Substitutions in a minibinder against EutK

The target was the BMC domain of EutK, a bacterial microcompartment shell protein from Escherichia coli.

Target sequence: ALGLLEVDGMVAAIDAADAMLKAANVRLLSHEVLDPGRLTLVVEGDLAACRAALDAGCAAAMRTGRVISRKEIGRPDDDTQWLVT

Starting binder sequence: SMVKKIIEEYLKKIGIEDEKIKNYLLQIAYEDDDKKIAELGEKLMKELEKYGSPEEFVLSMAKFVDENLDDPKALEMLMKAFLAVLRALNSN

Computed backbone of the complex, before any changes:
């Protein structure tokens, strides 16, 4: 499963990443910067771990910035398998 | 460059004269290979442990950069280094 969190604010993005990695058994696969201080974080783990990570990341990000969006991809298939590796 | 200048500025501010820390931050900022970024992030994390908490370093530096740098490209390059350290902490 994948968890995606889009955050506005550099400090908020770093806080969110830290919180996500501490809260659940997930690994940080990638990040994408769209604008200054706006980041999409991608984590991988089982679905429950991704949900726990997103909850923790959202809470951390809202302390110092704001959450733009969150999304879970519960069933990786052939089209998304390259994101995991 | 703006990346080199802000790294030097922050390290001077907190009193770290470790050239390895500066060089690892710079190397990650200019690196595009995820495997090399992860290797450098591990090395940076271990070097930072000599001076304190790598997590606290990353959070404090991120705040400093956010307050003093208005350059989207430089910010993206430094975010790679910060996240590389966090990944290393989680892996070990």
């Amino acid at each position: 499963a994948l968890g995606l969190l889009e955050v506005d604010g550099m400090v908020a993005a770093i806080d969110a990443a830290d919180a996500m990695l501490k809260a659940a058994n997930v690994r940080l696969l990638s990040h994408e910067v769209l604008d200054p201080g706006r980041l999409t974080l991608v984590v991988e783990g089982d679905l429950a771990a991704c949900r726990a990570a997103l909850d923790a990341g959202c809470a951390a990000a809202m302390r110092t910035g704001r959450v733009i969006s969150r999304k879970e991809i519960g069933r990786p298939d052939d089209d998304t398998q390259w994101l995991v590796t | 460059s703006m990346v080199k200048k802000i790294i030097e500025e922050y390290l001077k501010k907190i009193g770290i004269e470790d050239e390895k820390i500066k060089n690892y931050l710079l190397q990650i900022a200019y690196e595009d290979d995820d495997k090399k970024i992860a290797e450098l992030g591990e090395k940076l994390m271990k070097e930072l442990e000599k001076y304190g908490s790598p997590e606290e370093f990353v959070l404090s530096m991120a705040k400093f950069v956010d307050e003093n740098l208005d350059d989207p490209k430089a910010l993206e390059m430094l975010m790679k280094a910060f996240l590389a350290v966090l990944r290393a902490l989680n892996s070990n």

All structures here were modeled, and all binding outcomes were predicted from them rather than measured.

The first mutant, Pro72Tyr with Lys80Tyr in binder helix 5, was far inferior to the starting design by the score. Pro72 had rested against target Pro36, while Lys80 had only grazed target His31. The mutant had no reliable docked position, so neither tyrosine could be singled out, and the starting design remained the current lead.

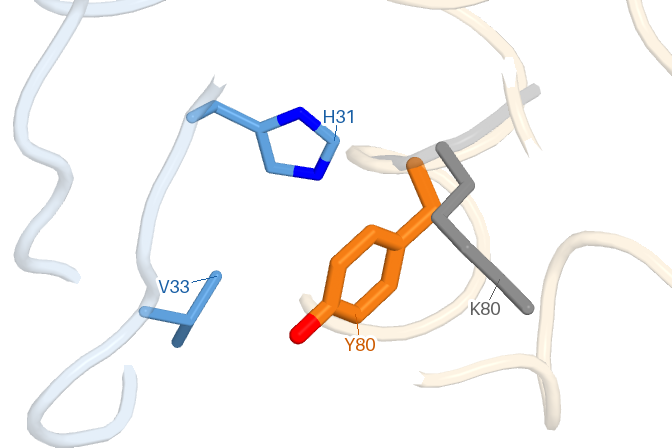
Lys80Tyr beside target His31 and Val33, with the old side chain gray, the new one orange and target residues blue. These views use one predicted model apiece and draw its polar contacts as dashes; the description keeps to bonds found in a majority of the models.

Pro72Trp alone left predicted binding about unchanged. Tryptophan lay against target Pro36 just as proline had, which suggested that the position had room for a large ring but little use for it.

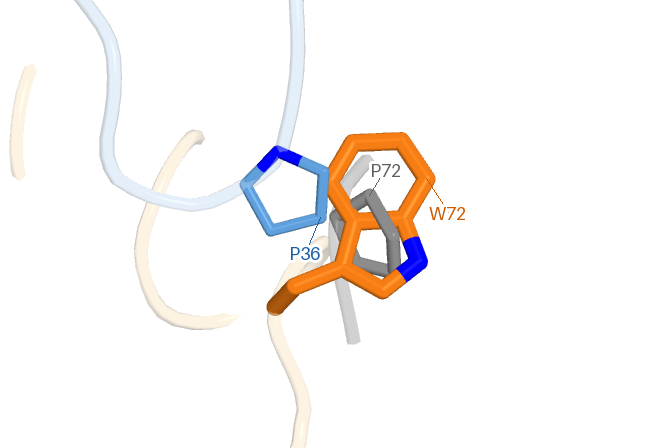
Pro72Trp beside target Pro36.

Glu76Asp with Met79Phe, both in helix 5, scored level with the current lead. The shorter acid still touched target Val33, and phenylalanine added target Leu39 to methionine's partners, Met10 and Ile14. Binder Leu59, however, lost contact with target Ile14 and Asp15, possibly offsetting that gain.

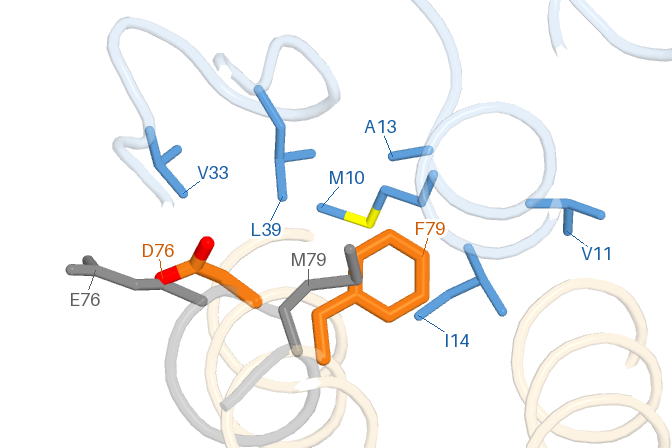
Met79Phe and Glu76Asp with target Met10, Val11, Ala13, Ile14, Val33 and Leu39.

Combining Asp66Met in helix 4 with Asn90Phe in helix 5 made binding less likely, by the model. Asp66 had contacted target Val11, while Asn90 had touched target Leu21 and hydrogen-bonded to the backbone of target Val26. Losing these polar side chains may have mattered, but the new complex was too uncertain to show how.

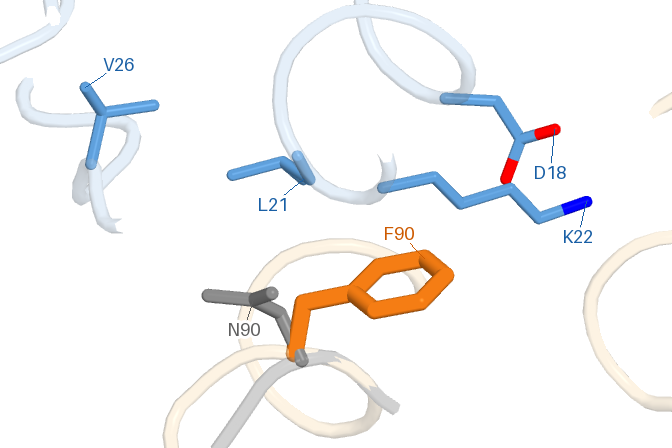
Asn90Phe with target Asp18, Leu21, Lys22 and Val26.

The mutant carrying Asp66Leu and Arg87Trp was predicted to bind far more weakly. In helix 5, Arg87 had lain against target Leu28 and hydrogen-bonded to its backbone, an arrangement a rigid indole might struggle to copy. Without a dependable model of the complex, that explanation could not be separated from the loss of binder Asp66.

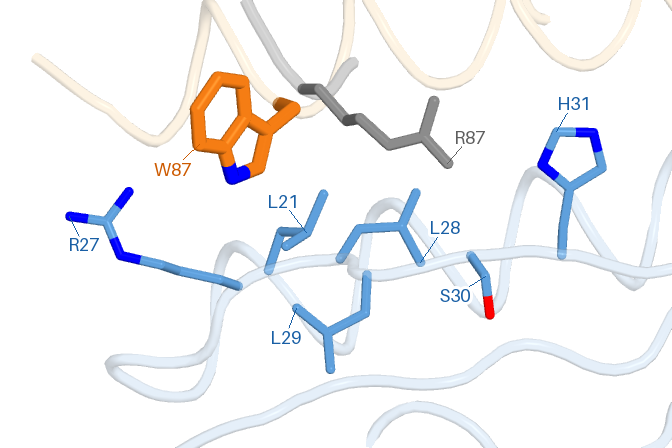
Arg87Trp with target Leu21, Arg27, Leu28, Leu29, Ser30 and His31.

Pro72Leu with Arg87Tyr was about as likely to bind as the current lead, by the model. Leucine reached target Asp35 as well as Pro36, whereas tyrosine gave up arginine's backbone hydrogen bond and only brushed target Leu21, Arg27 and Leu28. That bond therefore appeared dispensable, at least alongside the new leucine.

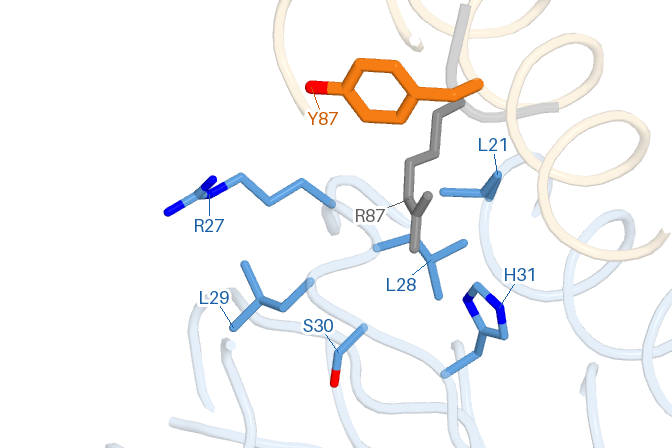
Arg87Tyr with target Leu21, Arg27, Leu28, Leu29, Ser30 and His31.

The single substitution Phe82Tyr in helix 5 was inferior by the score. Phenylalanine had sat against target Met10 and Ile14. Tyrosine adds only a hydroxyl, which was plausibly costly to bury beside these nonpolar side chains, although the mutant could not be placed with confidence.

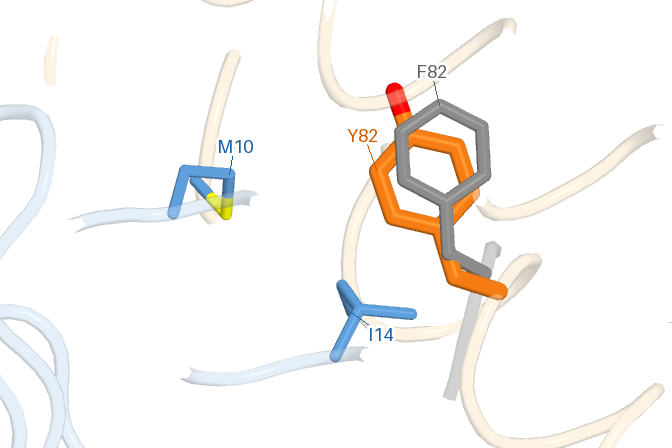
Phe82Tyr with target Met10 and Ile14.

With Glu55Ala and Ala62Val in helix 4, predicted binding was much weaker. Glu55 had formed a salt bridge with target Lys22 while lying near the like charge of target Asp18. Ala62 had lightly touched target Met10, Val11 and Ile14, where a branched valine may have been too bulky. No clear binding mode emerged to distinguish crowding from the lost salt bridge.

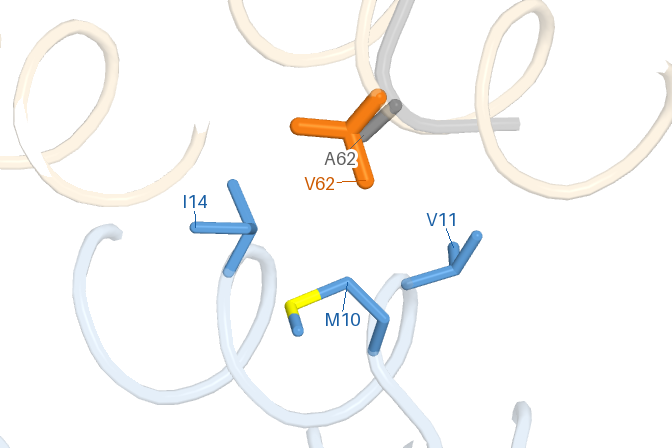
Ala62Val with target Met10, Val11 and Ile14.

Pairing Pro72Trp with Leu86Phe made no appreciable difference to the score. Tryptophan again met target Pro36. Farther along helix 5, phenylalanine kept leucine's contact with target Asp18 and added Ile14 and Ala17, so broader contact did not guarantee a better prediction. The starting design was still the current lead.

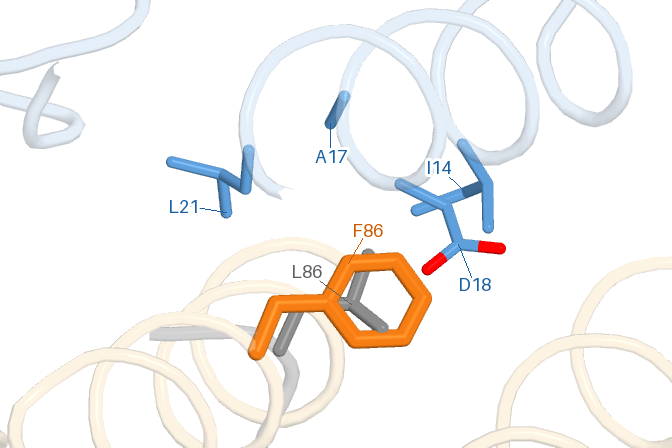
Leu86Phe with target Ile14, Ala17, Asp18 and Leu21.

Ile6Phe, in helix 1, was predicted to bind far more tightly and became the current lead. Neither side chain made steady contact with the target, so direct contacts did not explain the result. Elsewhere, binder Val58 gained contact with target Ile14, and binder Ala62 with target Met10 and Val11, while binder Leu59, Pro72 and Met79 lost some contact. The larger ring may have altered the binder's internal packing and reseated helix 4.

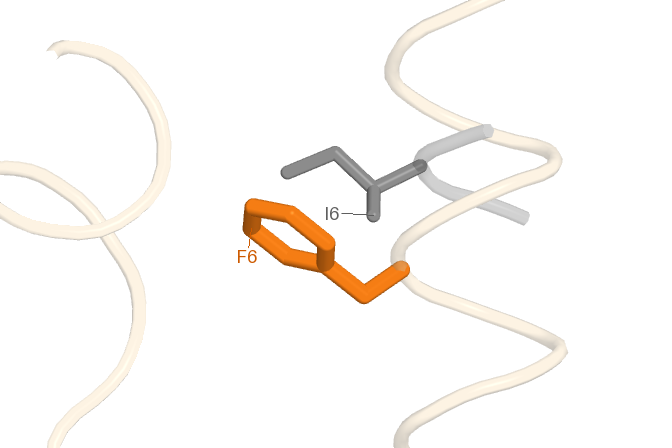
Ile6Phe, with no target residue near enough to be drawn.

Adding Asp66Leu and Leu75Trp to the current lead made it far less likely to bind, by the model. In that lead, Asp66 hydrogen-bonded to the backbone of target Met10 and Val11, and Leu75 in helix 5 nestled against target Met10, Val33 and Pro36. A leucine side chain cannot make those bonds, and tryptophan may have overfilled its site, though the mutant's placement was unreliable. Every mutant lacking Asp66 had fared worse, but each carried a second substitution.

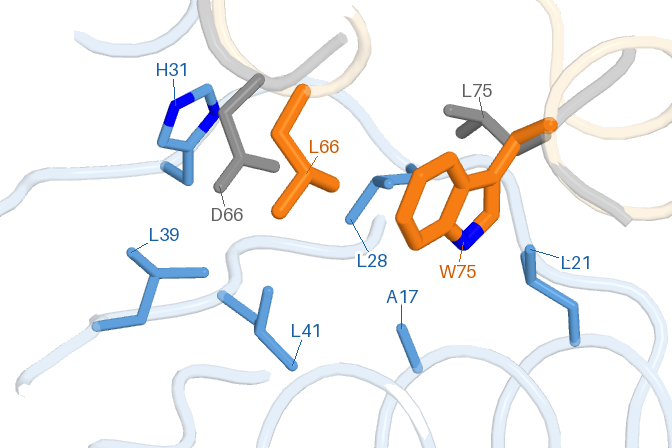
Asp66Leu and Leu75Trp, with the old binder overlaid on the new pose, and target Ala17, Leu21, Leu28, His31, Leu39 and Leu41.

Glu55Lys with Leu75Gln was superior by the score, and both substitutions joined Phe6 in the current lead. Lysine reversed the charge pairing, forming a salt bridge with target Asp18 while sitting near the like charge of target Lys22. Glutamine lost contact with target Met10 but kept Val33 and Pro36, and it hydrogen-bonded to the backbone of target Gly37. Either new polar interaction could have helped, as neither substitution was tested alone.

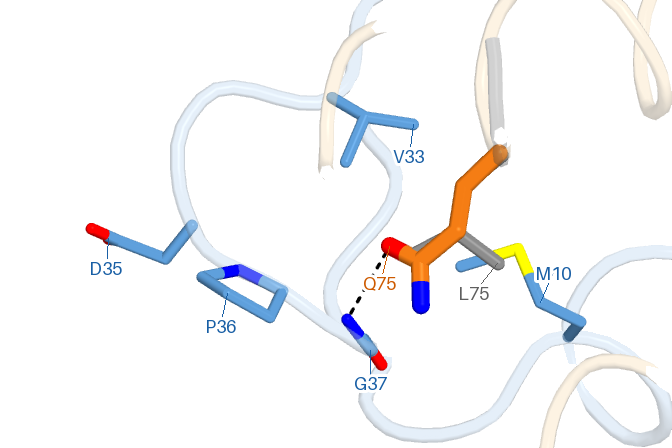
Leu75Gln with target Met10, Val33, Asp35, Pro36 and Gly37.

Asp70Ser, in a binder loop, was neither superior nor inferior by the score and was not kept. Both side chains merely skimmed target Pro36, suggesting that the charge at this position mattered little.

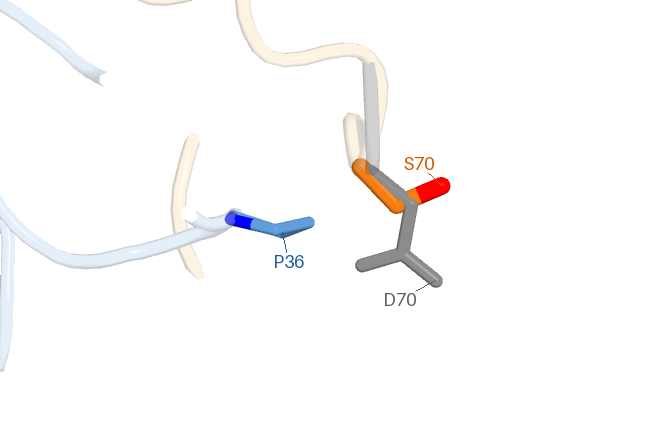
Asp70Ser beside target Pro36.

Leu86Ile with Leu89Ile, both in helix 5, was predicted to bind more tightly and was carried forward. Ile86 added target Ala17 to leucine's contacts with Ile14 and Asp18, while Ile89 just reached target Lys22 where leucine had made no steady contact. Binder Asn90 gained a hydrogen bond to that lysine, and binder Lys55 was no longer close to it. Isoleucine branches nearer the backbone than leucine, which may have refined the fit at either position.

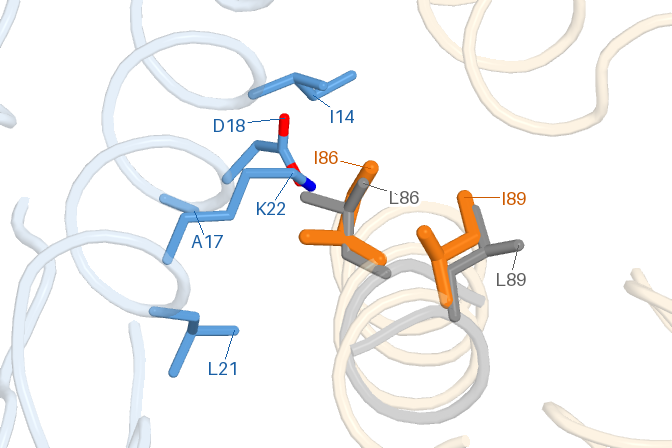
Leu86Ile and Leu89Ile with target Ile14, Ala17, Asp18, Leu21 and Lys22.

The best design overall carried Ile6Phe, Glu55Lys, Leu75Gln, Leu86Ile and Leu89Ile. It was far superior to the starting design by the score, and its interface was modeled with confidence.

Final binder sequence: SMVKKFIEEYLKKIGIEDEKIKNYLLQIAYEDDDKKIAELGEKLMKELEKYGSPKEFVLSMAKFVDENLDDPKAQEMLMKAFLAVIRAINSN

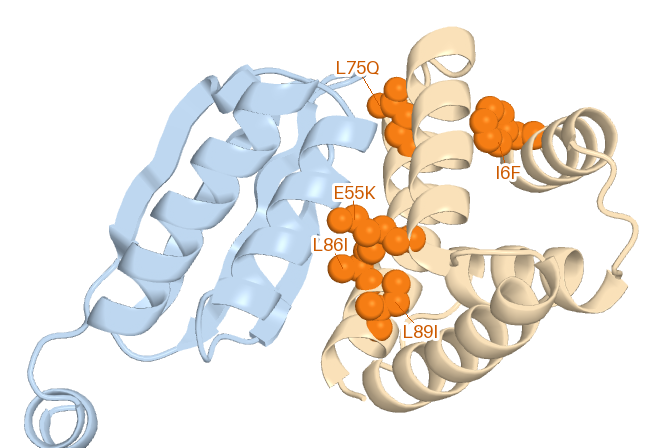
The final complex, with the target pale blue, the binder pale orange and side chains that differ from the start as orange spheres.

For this target, the predictions favored a nonpolar face on binder helices 4 and 5, with Val58, Leu59, a small Ala62, Met79, Phe82 and Ile86 covering the patch around target Met10 and Ile14, and binder Leu83 meeting target Leu28, His31 and Leu41. Around that face, the favored design used polar side chains with specific partners: Asp66 for the backbone of target Met10 and Val11, Gln75 for the backbone of target Gly37, Lys55 for target Asp18, and Asn90 for target Asp18 and Lys22. Away from the interface, the predictions strongly preferred phenylalanine to isoleucine at binder position 6.

The predictions disfavored a hydroxyl on the ring at binder position 82. They also disfavored the pairs that put a nonpolar residue at 66, joined Glu55Ala to Ala62Val, or placed tyrosines at both 72 and 80, although the individual causes remained unresolved. Larger rings at binder positions 72, 79 and 86 could be tolerated but brought no predicted gain in the mutants tried.